The target is a DUF3343 domain-containing protein from Gudongella.

Target sequence: MKREEYGIITFESTHHAMAAESYLKGQGIFTKTIPTPRDITLSCGLSIMIIKDDIERVKEFRSKGDFRSKAIYSLVIEDGNRKLEMLE

Starting nanobody (VHH), numbered sequentially along the chain: QVQLVETGGGLVQAGGSLRLSCAASGNTRGINTMGWYRQAPGKQRELVAAISDDGRAAYADSVQGRFTISRDNAKNAVYLQMNSLTPEDTAVYFCNAFIIGGGGGPDFNDYWGQGTQVTVSS

Predicted structure:
Amino acid sequence: MKREEYGIITFESTHHAMAAESYLKGQGIFTKTIPTPRDITLSCGLSIMIIKDDIERVKEFRSKGDFRSKAIYSLVIEDGNRKLEMLE
Amino acid sequence: QVQLVETGGGLVQAGGSLRLSCAASGNTRGINTMGWYRQAPGKQRELVAAISDDGRAAYADSVQGRFTISRDNAKNAVYLQMNSLTPEDTAVYFCNAFIIGGGGGPDFNDYWGQGTQVTVSS
């Protein structure tokens, strides 16, 4: 069946989430702001979902300090099953 | 394809309340997240509130405590109760629906309504 992979960016605050959304969209990266998945703890209630192909570019922006974030996760959806793995 | 229709916008005095409604139709199976965004003249569209299919809601800081998002999964509808409105809430409000797993394209199957104007007079 279908396998789909996404990135999820988490934040310390909603302010950081909204600033990151604006920055990434300005870089031409499709973003979707979502309520933080309930199995991710100690983060604000807003997260940003991105496509797999943009994960490495987003990591580069983060490492340069272009936006502030708490963590980046991989989300894999395969046969209706969802798995989250922290990447950094 | 998903079609979204917003209702409930209008003119209200500062301190007043409005309730926005949005109904989704078409291929609505798998809508994961619904939400409200707004855009004031000369500003970028910004998130107001989002709600997952399991009922977890999240809000922008500027509306926390004043706005409440709710969702009726049976009707594929989302609502925004806006209380204690100020002129800074004046904007076009857009309903949004998002489907995870709908093909993995750049859009994630992200659907938008046409928008409804909210105007808060001082």

All structures and binding outcomes here are computed predictions, not laboratory measurements.

## Variant 1: R56→M

R56→M in the binder's CDR2 is expected to improve binding. The arginine hydrogen-bonds to the backbone of target T36 and lies against target P37 and R38, which puts two positive charges close together. Methionine keeps only the R38 contact, while binder D54 gains a backbone hydrogen bond to R38. Relief of the repulsion plausibly outweighs the lost contacts. This variant becomes the incumbent, the best design so far and the base for further mutations.

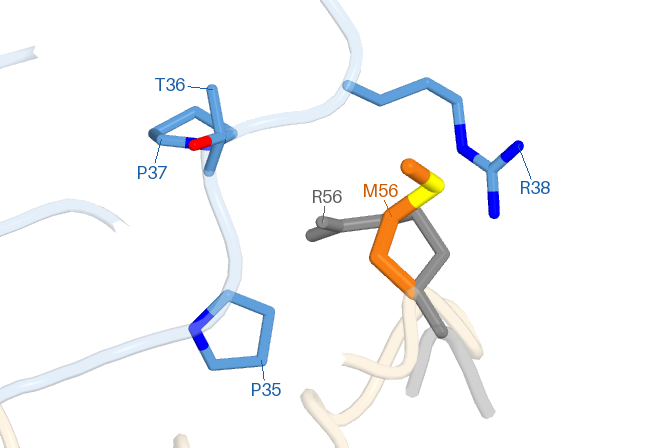
R56→M beside target P35, T36, P37 and R38, with the old side chain gray, the new one orange and target residues blue. Dashes in these pictures mark polar contacts in a single prediction; the text goes by what most predictions agree on, which may be fewer bonds.

## Variant 2: G30→N and N32→A

The predicted effect of G30→N with N32→A, both in CDR1, is favorable for binding. Position 30 has no persistent target contact before or after, and alanine gives up the faint contact between binder N32 and target R82. Binder S52 also comes off target P35. The contacts do not explain the gain, and neither mutation can be credited alone. Both are carried forward.

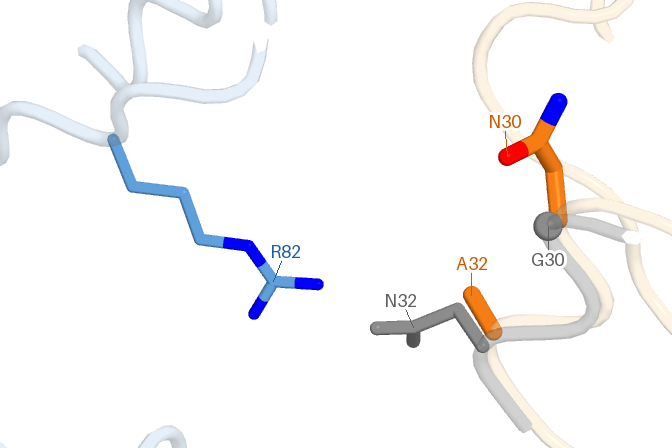
N32→A and G30→N, with target R82.

## Variant 3: D107→S

Compared with the incumbent, D107→S in CDR3 produces about equivalent modelled binding. The aspartate rests against target F30, whereas the shorter serine only grazes target Y6. Binder F98 picks up a contact with target I34. The charge at 107 seems to matter little in this background. The incumbent keeps D107.

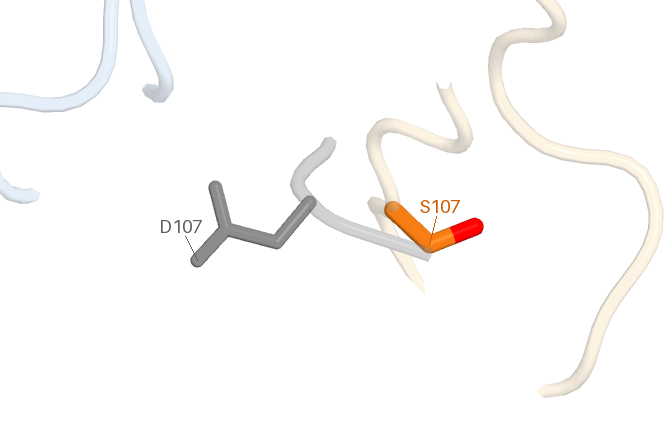
D107→S, with the old binder laid onto the new pose and no target residue near enough to draw.

## Variant 4: R29→F and I99→V

With R29→F in CDR1 and I99→V in CDR3, predicted binding improves over the incumbent. Neither position holds a contact with the target in either form, but other parts of the interface change. Binder S52 returns to target P35, F98 settles against target I34, and D107 forms a backbone hydrogen bond to target Y6. An indirect effect on loop shape is a reasonable guess, though it cannot be assigned to either mutation. Both join the incumbent.

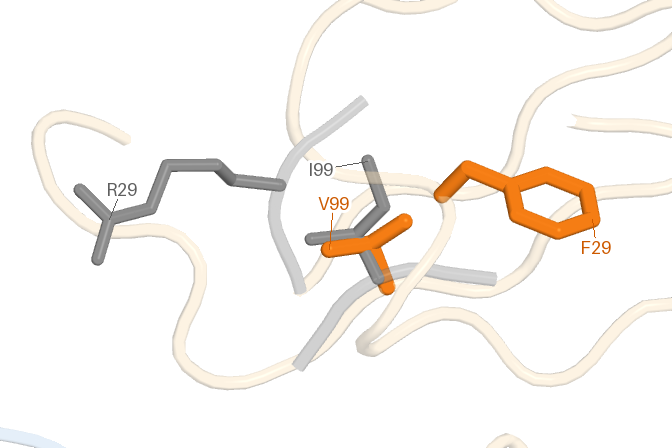
R29→F and I99→V, with the old binder laid onto the new pose and no target residue within drawing range.

## Variant 5: S52→M and G101→W

Should the binder carry S52→M in CDR2 and G101→W in CDR3, its affinity is predicted to fall sharply. Methionine lies on target P35 just as serine does. Tryptophan reaches target I77 and R82, but glycine's backbone hydrogen bond to target E4 disappears. Binder P106 meets target I51, and D107 loses its hold on target Y6. The bulky ring may push CDR3 out of position, although M52 could share the blame. Neither mutation is kept.

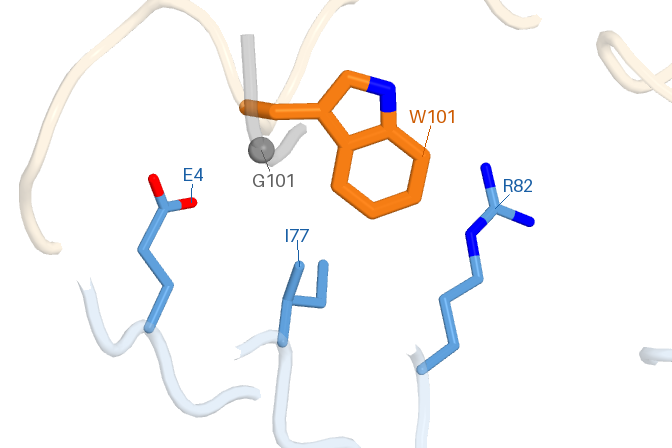
G101→W among target E4, I77 and R82.

## Variant 6: D53→N and M56→K

Placed in the incumbent's CDR2, D53→N and M56→K shift computed binding unfavorably. D53 forms a salt bridge with target R82, while the neutral asparagine finds no lasting partner. Lysine touches target T36 and R38 and hydrogen-bonds to the T36 backbone. Binder S52 and D107 stop resting on target P35 and Y6, respectively. Both mutations make the loop more positive where it faces target arginines, a likely mismatch. The incumbent stands.

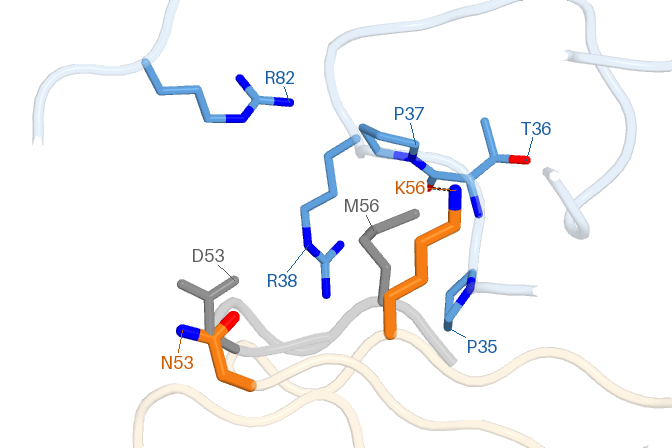
M56→K and D53→N, with target P35, T36, P37, R38 and R82.

## Variant 7: N96→Y and F98→Y

N96→Y and F98→Y in CDR3 are expected to weaken binding greatly. In the incumbent, N96 hydrogen-bonds to target K32, and F98 nestles among target F30, K32, I34 and M49. The variant cannot be placed reliably on the target, so its contacts are unknown. A large ring at 96 might crowd K32, and a hydroxyl at 98 might be costly to bury in mostly nonpolar surroundings. Both are dropped.

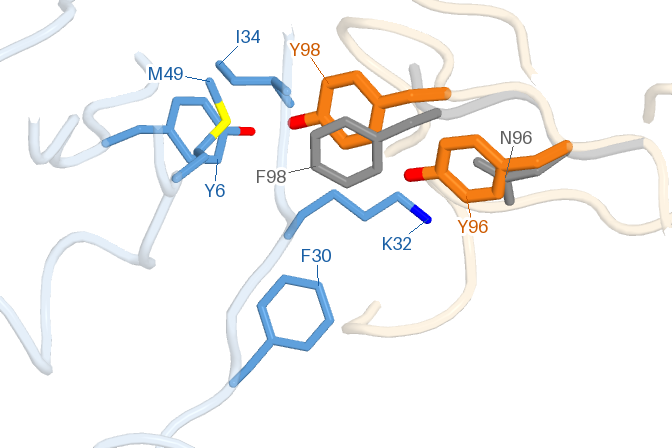
F98→Y and N96→Y laid onto the earlier design's pose, with target Y6, F30, K32, I34 and M49.

## Variant 8: M56→H and D110→E

For M56→H in CDR2 with D110→E in CDR3, the predicted effect on binding is unfavorable. Glutamate preserves the salt bridge to target K32 and adds packing against it. Histidine stays on target R38 and gains a hydrogen bond to the T36 backbone. Its CDR2 neighbors lose contacts, however: S52 leaves target P35, D53 loses its bridge to target R82, and D54 loses its backbone bond to R38. This suggests a disturbed CDR2, without clearing E110. Neither is adopted.

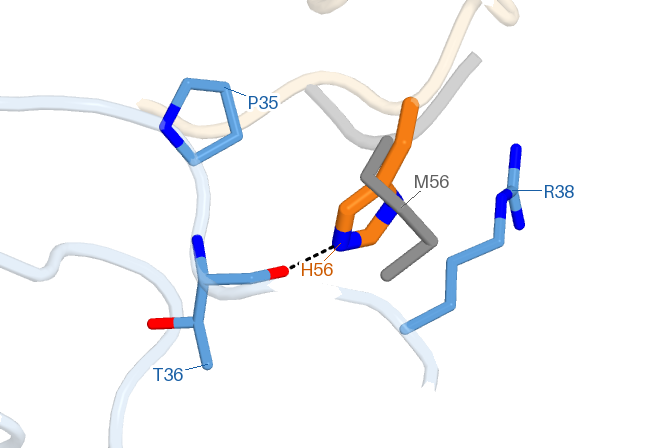
M56→H next to target P35, T36 and R38.

## Variant 9: I31→W and D54→A

Relative to the incumbent, I31→W in CDR1 and D54→A in CDR2 produce much looser modelled binding. Tryptophan, like isoleucine, only brushes target R82. Alanine loses both the salt bridge and the backbone hydrogen bond that D54 makes with target R38. In CDR3, I100 separates from target I77 and D107 from target Y6. The missing charge pair is the most visible suspect, but this variant does not isolate it. The incumbent is unchanged.

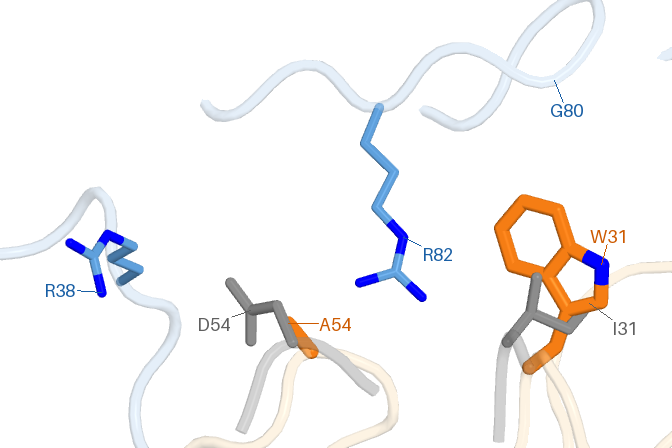
D54→A and I31→W, with target R38, G80 and R82.

## Variant 10: T33→N and F108→L

With T33→N in the binder's CDR1 and F108→L in CDR3, predicted binding deteriorates. Binder position 33 remains at the fringe of target I34 and P35. The F108 ring spans target Y6, F30 and I51, while leucine makes no stable contact, perhaps because it is too small for that patch. CDR3 contacts rearrange: G103 bonds through its backbone to target E4 and P106 meets F30 and I51, but F98 leaves I34 and D107 leaves Y6. The pair is discarded.

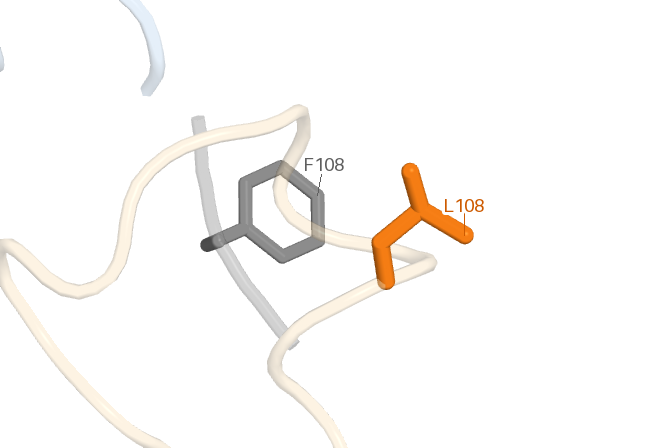
F108→L, with the old binder laid onto the new pose and no target residue close enough to show.

## Variant 11: D54→Y and G104→L

If the binder takes D54→Y in CDR2 and G104→L in CDR3, its computed affinity drops steeply. Tyrosine lies against target R38 and hydrogen-bonds to its backbone, but cannot replace the salt bridge. Position 104 trades a glancing contact with target K2 for one with I51, and binder P106 gains target F30. Also lost are the bridge from binder D53 to target R82, M56's contact with R38, and D107's backbone bond to target Y6. Weaker charge pairing in CDR2 probably contributes. Neither mutation is retained.

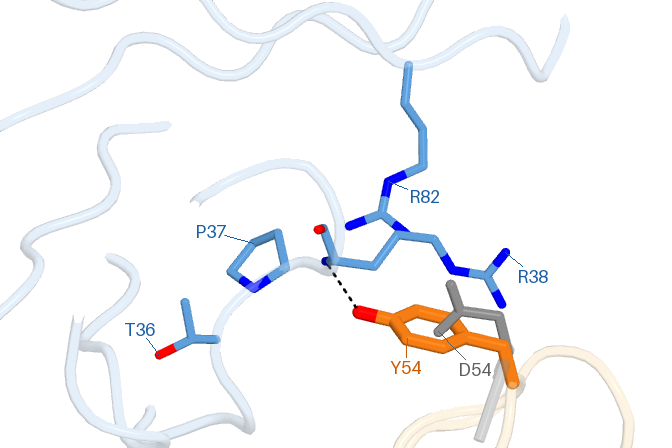
D54→Y near target T36, P37, R38 and R82.

## Variant 12: D53→V and F108→I

Introducing D53→V in CDR2 and F108→I in CDR3 moves predicted binding in an unfavorable direction. Valine forfeits the salt bridge to target R82 and gains nothing in its place. Isoleucine still reaches target Y6 and F30 but no longer I51, and binder D107 detaches from Y6. Either the lost charge or the reduced hydrophobic coverage could account for the result. The incumbent stays.

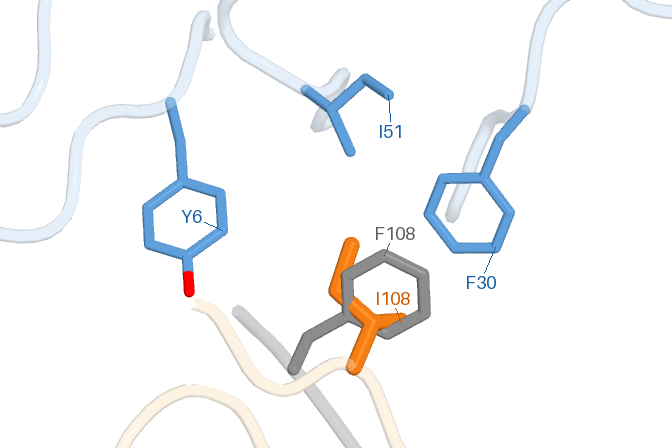
F108→I against target Y6, F30 and I51.

## Variant 13: M56→R

M56→R, which restores the starting CDR2 residue, is expected to weaken binding. Arginine recovers its hydrogen bond to the target T36 backbone and its contact with P37, but again sets a positive charge beside target R38. Binder D53 loses its bridge to target R82, and D54 its backbone bond to R38. Arginine, lysine and histidine all reach T36, always in designs predicted to trail their methionine counterpart, so that bond seems not to repay the accompanying losses. M56 remains.

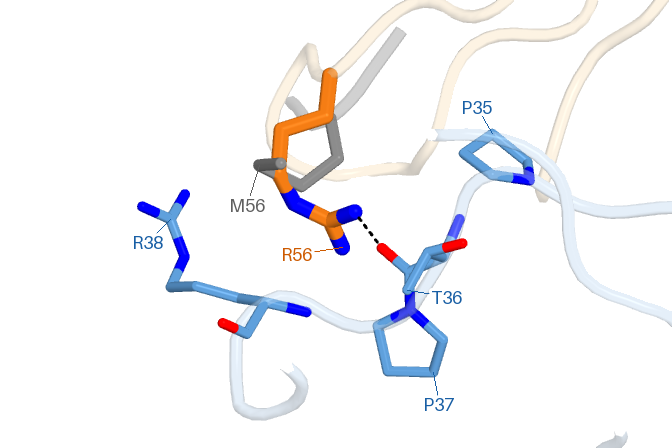
M56→R alongside target P35, T36, P37 and R38.

## Variant 14: D53→L

The computed effect of D53→L in CDR2 is unfavorable for binding. Leucine cannot pair with target R82 and finds no other steady partner. Binder F108 gains target M49 and I50, while S52 loses target P35 and I100 loses target I77. This single mutation supports what the paired asparagine and valine variants suggest: position 53 benefits from a negative charge facing R82. D53 is kept.

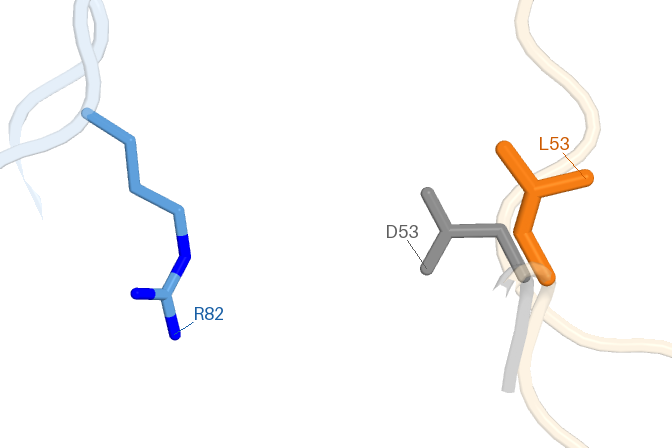
D53→L, with target R82.

## Variant 15: D54→N

Against the incumbent, D54→N in CDR2 gives far looser predicted binding. Asparagine is nearly the same size as aspartate and keeps the backbone hydrogen bond to target R38, but the salt bridge is gone. Binder D107 also lets go of target Y6. With shape so little altered, charge is the likely cause, consistent with the large setbacks in the alanine and tyrosine variants. The incumbent retains D54.

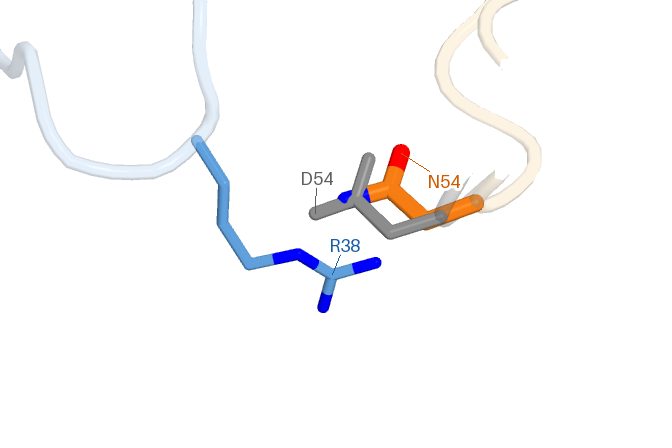
D54→N beside target R38.

## Variant 16: T33→S and G101→M

With T33→S in the binder's CDR1 and G101→M in CDR3, modelled binding deteriorates severely. Serine, like threonine, only skims target I34 and P35. Methionine reaches target K2 and I77, but the backbone bond from 101 to target E4 is lost, along with binder D107's contacts to target Y6. The tryptophan variant shows the same losses, suggesting that the loop needs glycine's small size or flexibility, although neither replacement is tested alone. Both mutations are set aside.

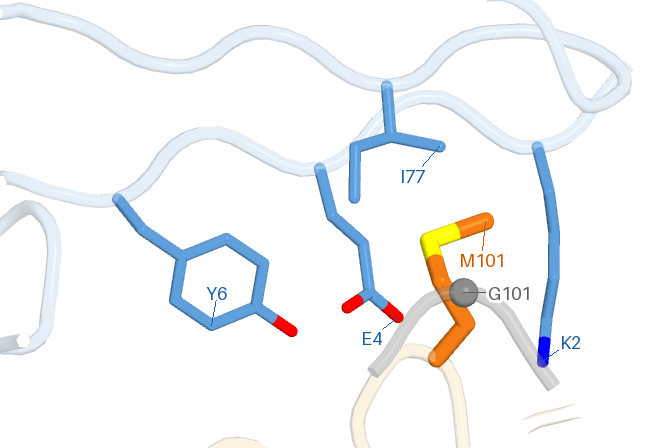
G101→M among target K2, E4, Y6 and I77.

## Variant 17: F98→I

Should CDR3 carry F98→I, the binder's affinity is expected to fall a long way. Phenylalanine contacts target F30, K32, I34 and M49, and with isoleucine no dependable binding arrangement emerges. Hydrophobicity alone appears insufficient, as a shorter, branched side chain probably cannot fill the space of a flat ring. The earlier tyrosine variant hints that even a similar ring may not serve. F98 stays.

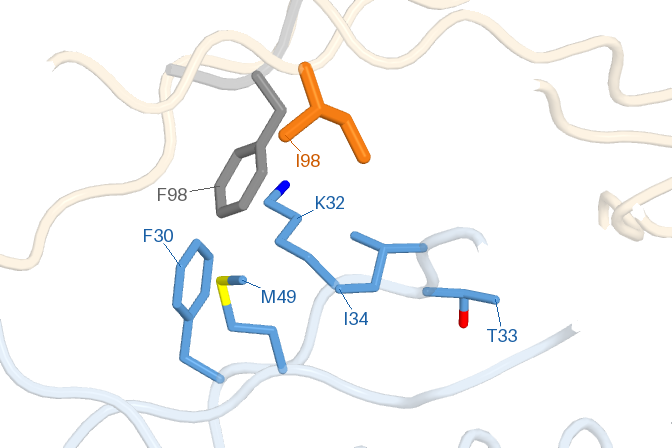
F98→I, with target F30, K32, T33, I34 and M49.

## Variant 18: A50→S and N96→P

Placed in the incumbent, A50→S in CDR2 and N96→P in CDR3 shift predicted binding strongly for the worse. A50 normally rests on target P35, and N96 hydrogen-bonds to target K32. The variant's placement is too uncertain to read contacts from. Serine brings polarity to a nonpolar contact, while proline removes the side-chain amide and constrains the backbone, so either could be responsible. Neither is carried forward.

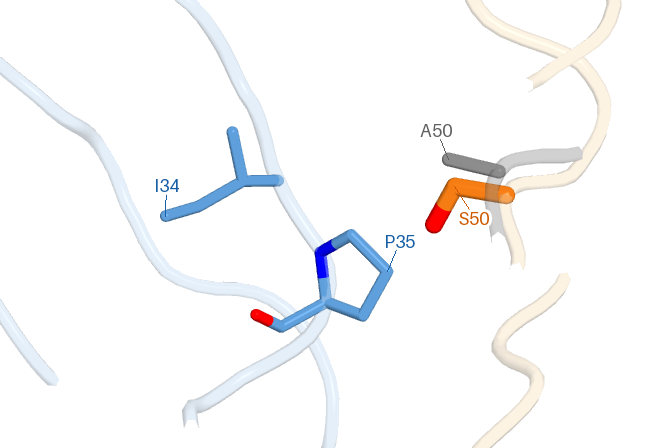
A50→S laid onto the earlier design's pose, with target I34 and P35.

## Variant 19: I51→F and N96→Y

I51→F in the binder's CDR2 and N96→Y in CDR3 are expected to weaken binding substantially. Binder position 51 has only marginal contact with target P35 either way. Tyrosine loses asparagine's hydrogen bond to target K32 and merely grazes target T33. Framework Y37 also loses its bond to K32, while binder F108 gains contact with target K32 and I50. Binder D54 exchanges its salt bridge with target R38 for a bond to that residue's backbone. Disruption around both K32 and R38 may explain the result, and the incumbent stands.

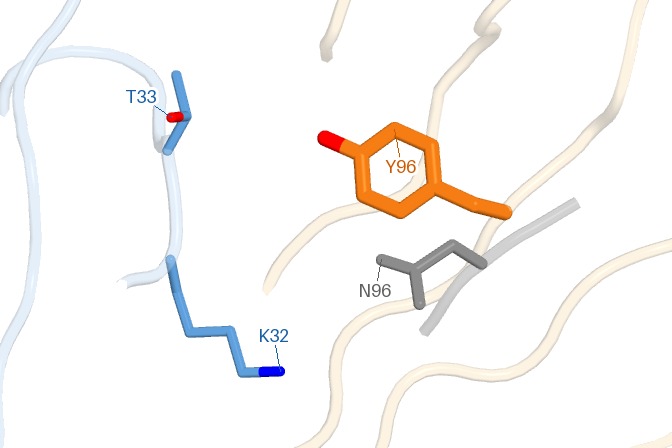
N96→Y near target K32 and T33.

## Final design

The best design overall is variant 4, which carries R29→F, G30→N, N32→A, R56→M and I99→V. It is predicted to bind far better than the starting nanobody, and its interface is modelled with confidence.

Final sequence: QVQLVETGGGLVQAGGSLRLSCAASGNTFNIATMGWYRQAPGKQRELVAAISDDGMAAYADSVQGRFTISRDNAKNAVYLQMNSLTPEDTAVYFCNAFVIGGGGGPDFNDYWGQGTQVTVSS

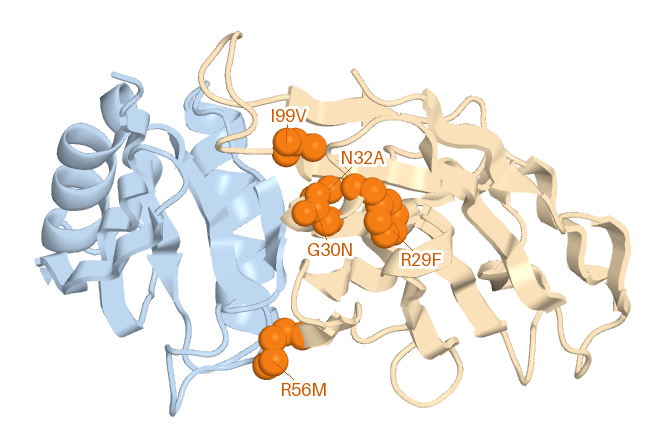
The final complex, with the target pale blue, the binder pale orange and side chains that differ from the start as orange spheres.

## What this target wants

In CDR2, the predictions favor negative charges facing the target's arginines. Binder D54 pairs with target R38 and appears especially important, while D53 pairs with target R82. Neutral methionine is preferred at 56, beside R38. The binder's small A50, S52 and A58 cover target P35.

In CDR3, they favor phenylalanine at 98 for the patch formed by target F30, K32, I34 and M49. Paired mutations also point, less firmly, to keeping F108 against target Y6, F30 and I51, glycine at 101 for its backbone bond to target E4, and the compact, polar N96 at target K32. Binder Y37 and D110 complete the polar contacts around that lysine. Binder I100 adds hydrophobic contact with target Y6, M49 and I77, and framework L47 and D61 meet target T33 and T14, though none of these three is varied.

The predictions argue against removing either CDR2 charge, placing a positive charge at 56, shrinking the CDR3 phenylalanines, or adding bulk at 96 or 101. They favor preserving these contacts and making changes beside them, at 56 and at positions with little or no target contact, such as binder 29, 30, 32 and 99.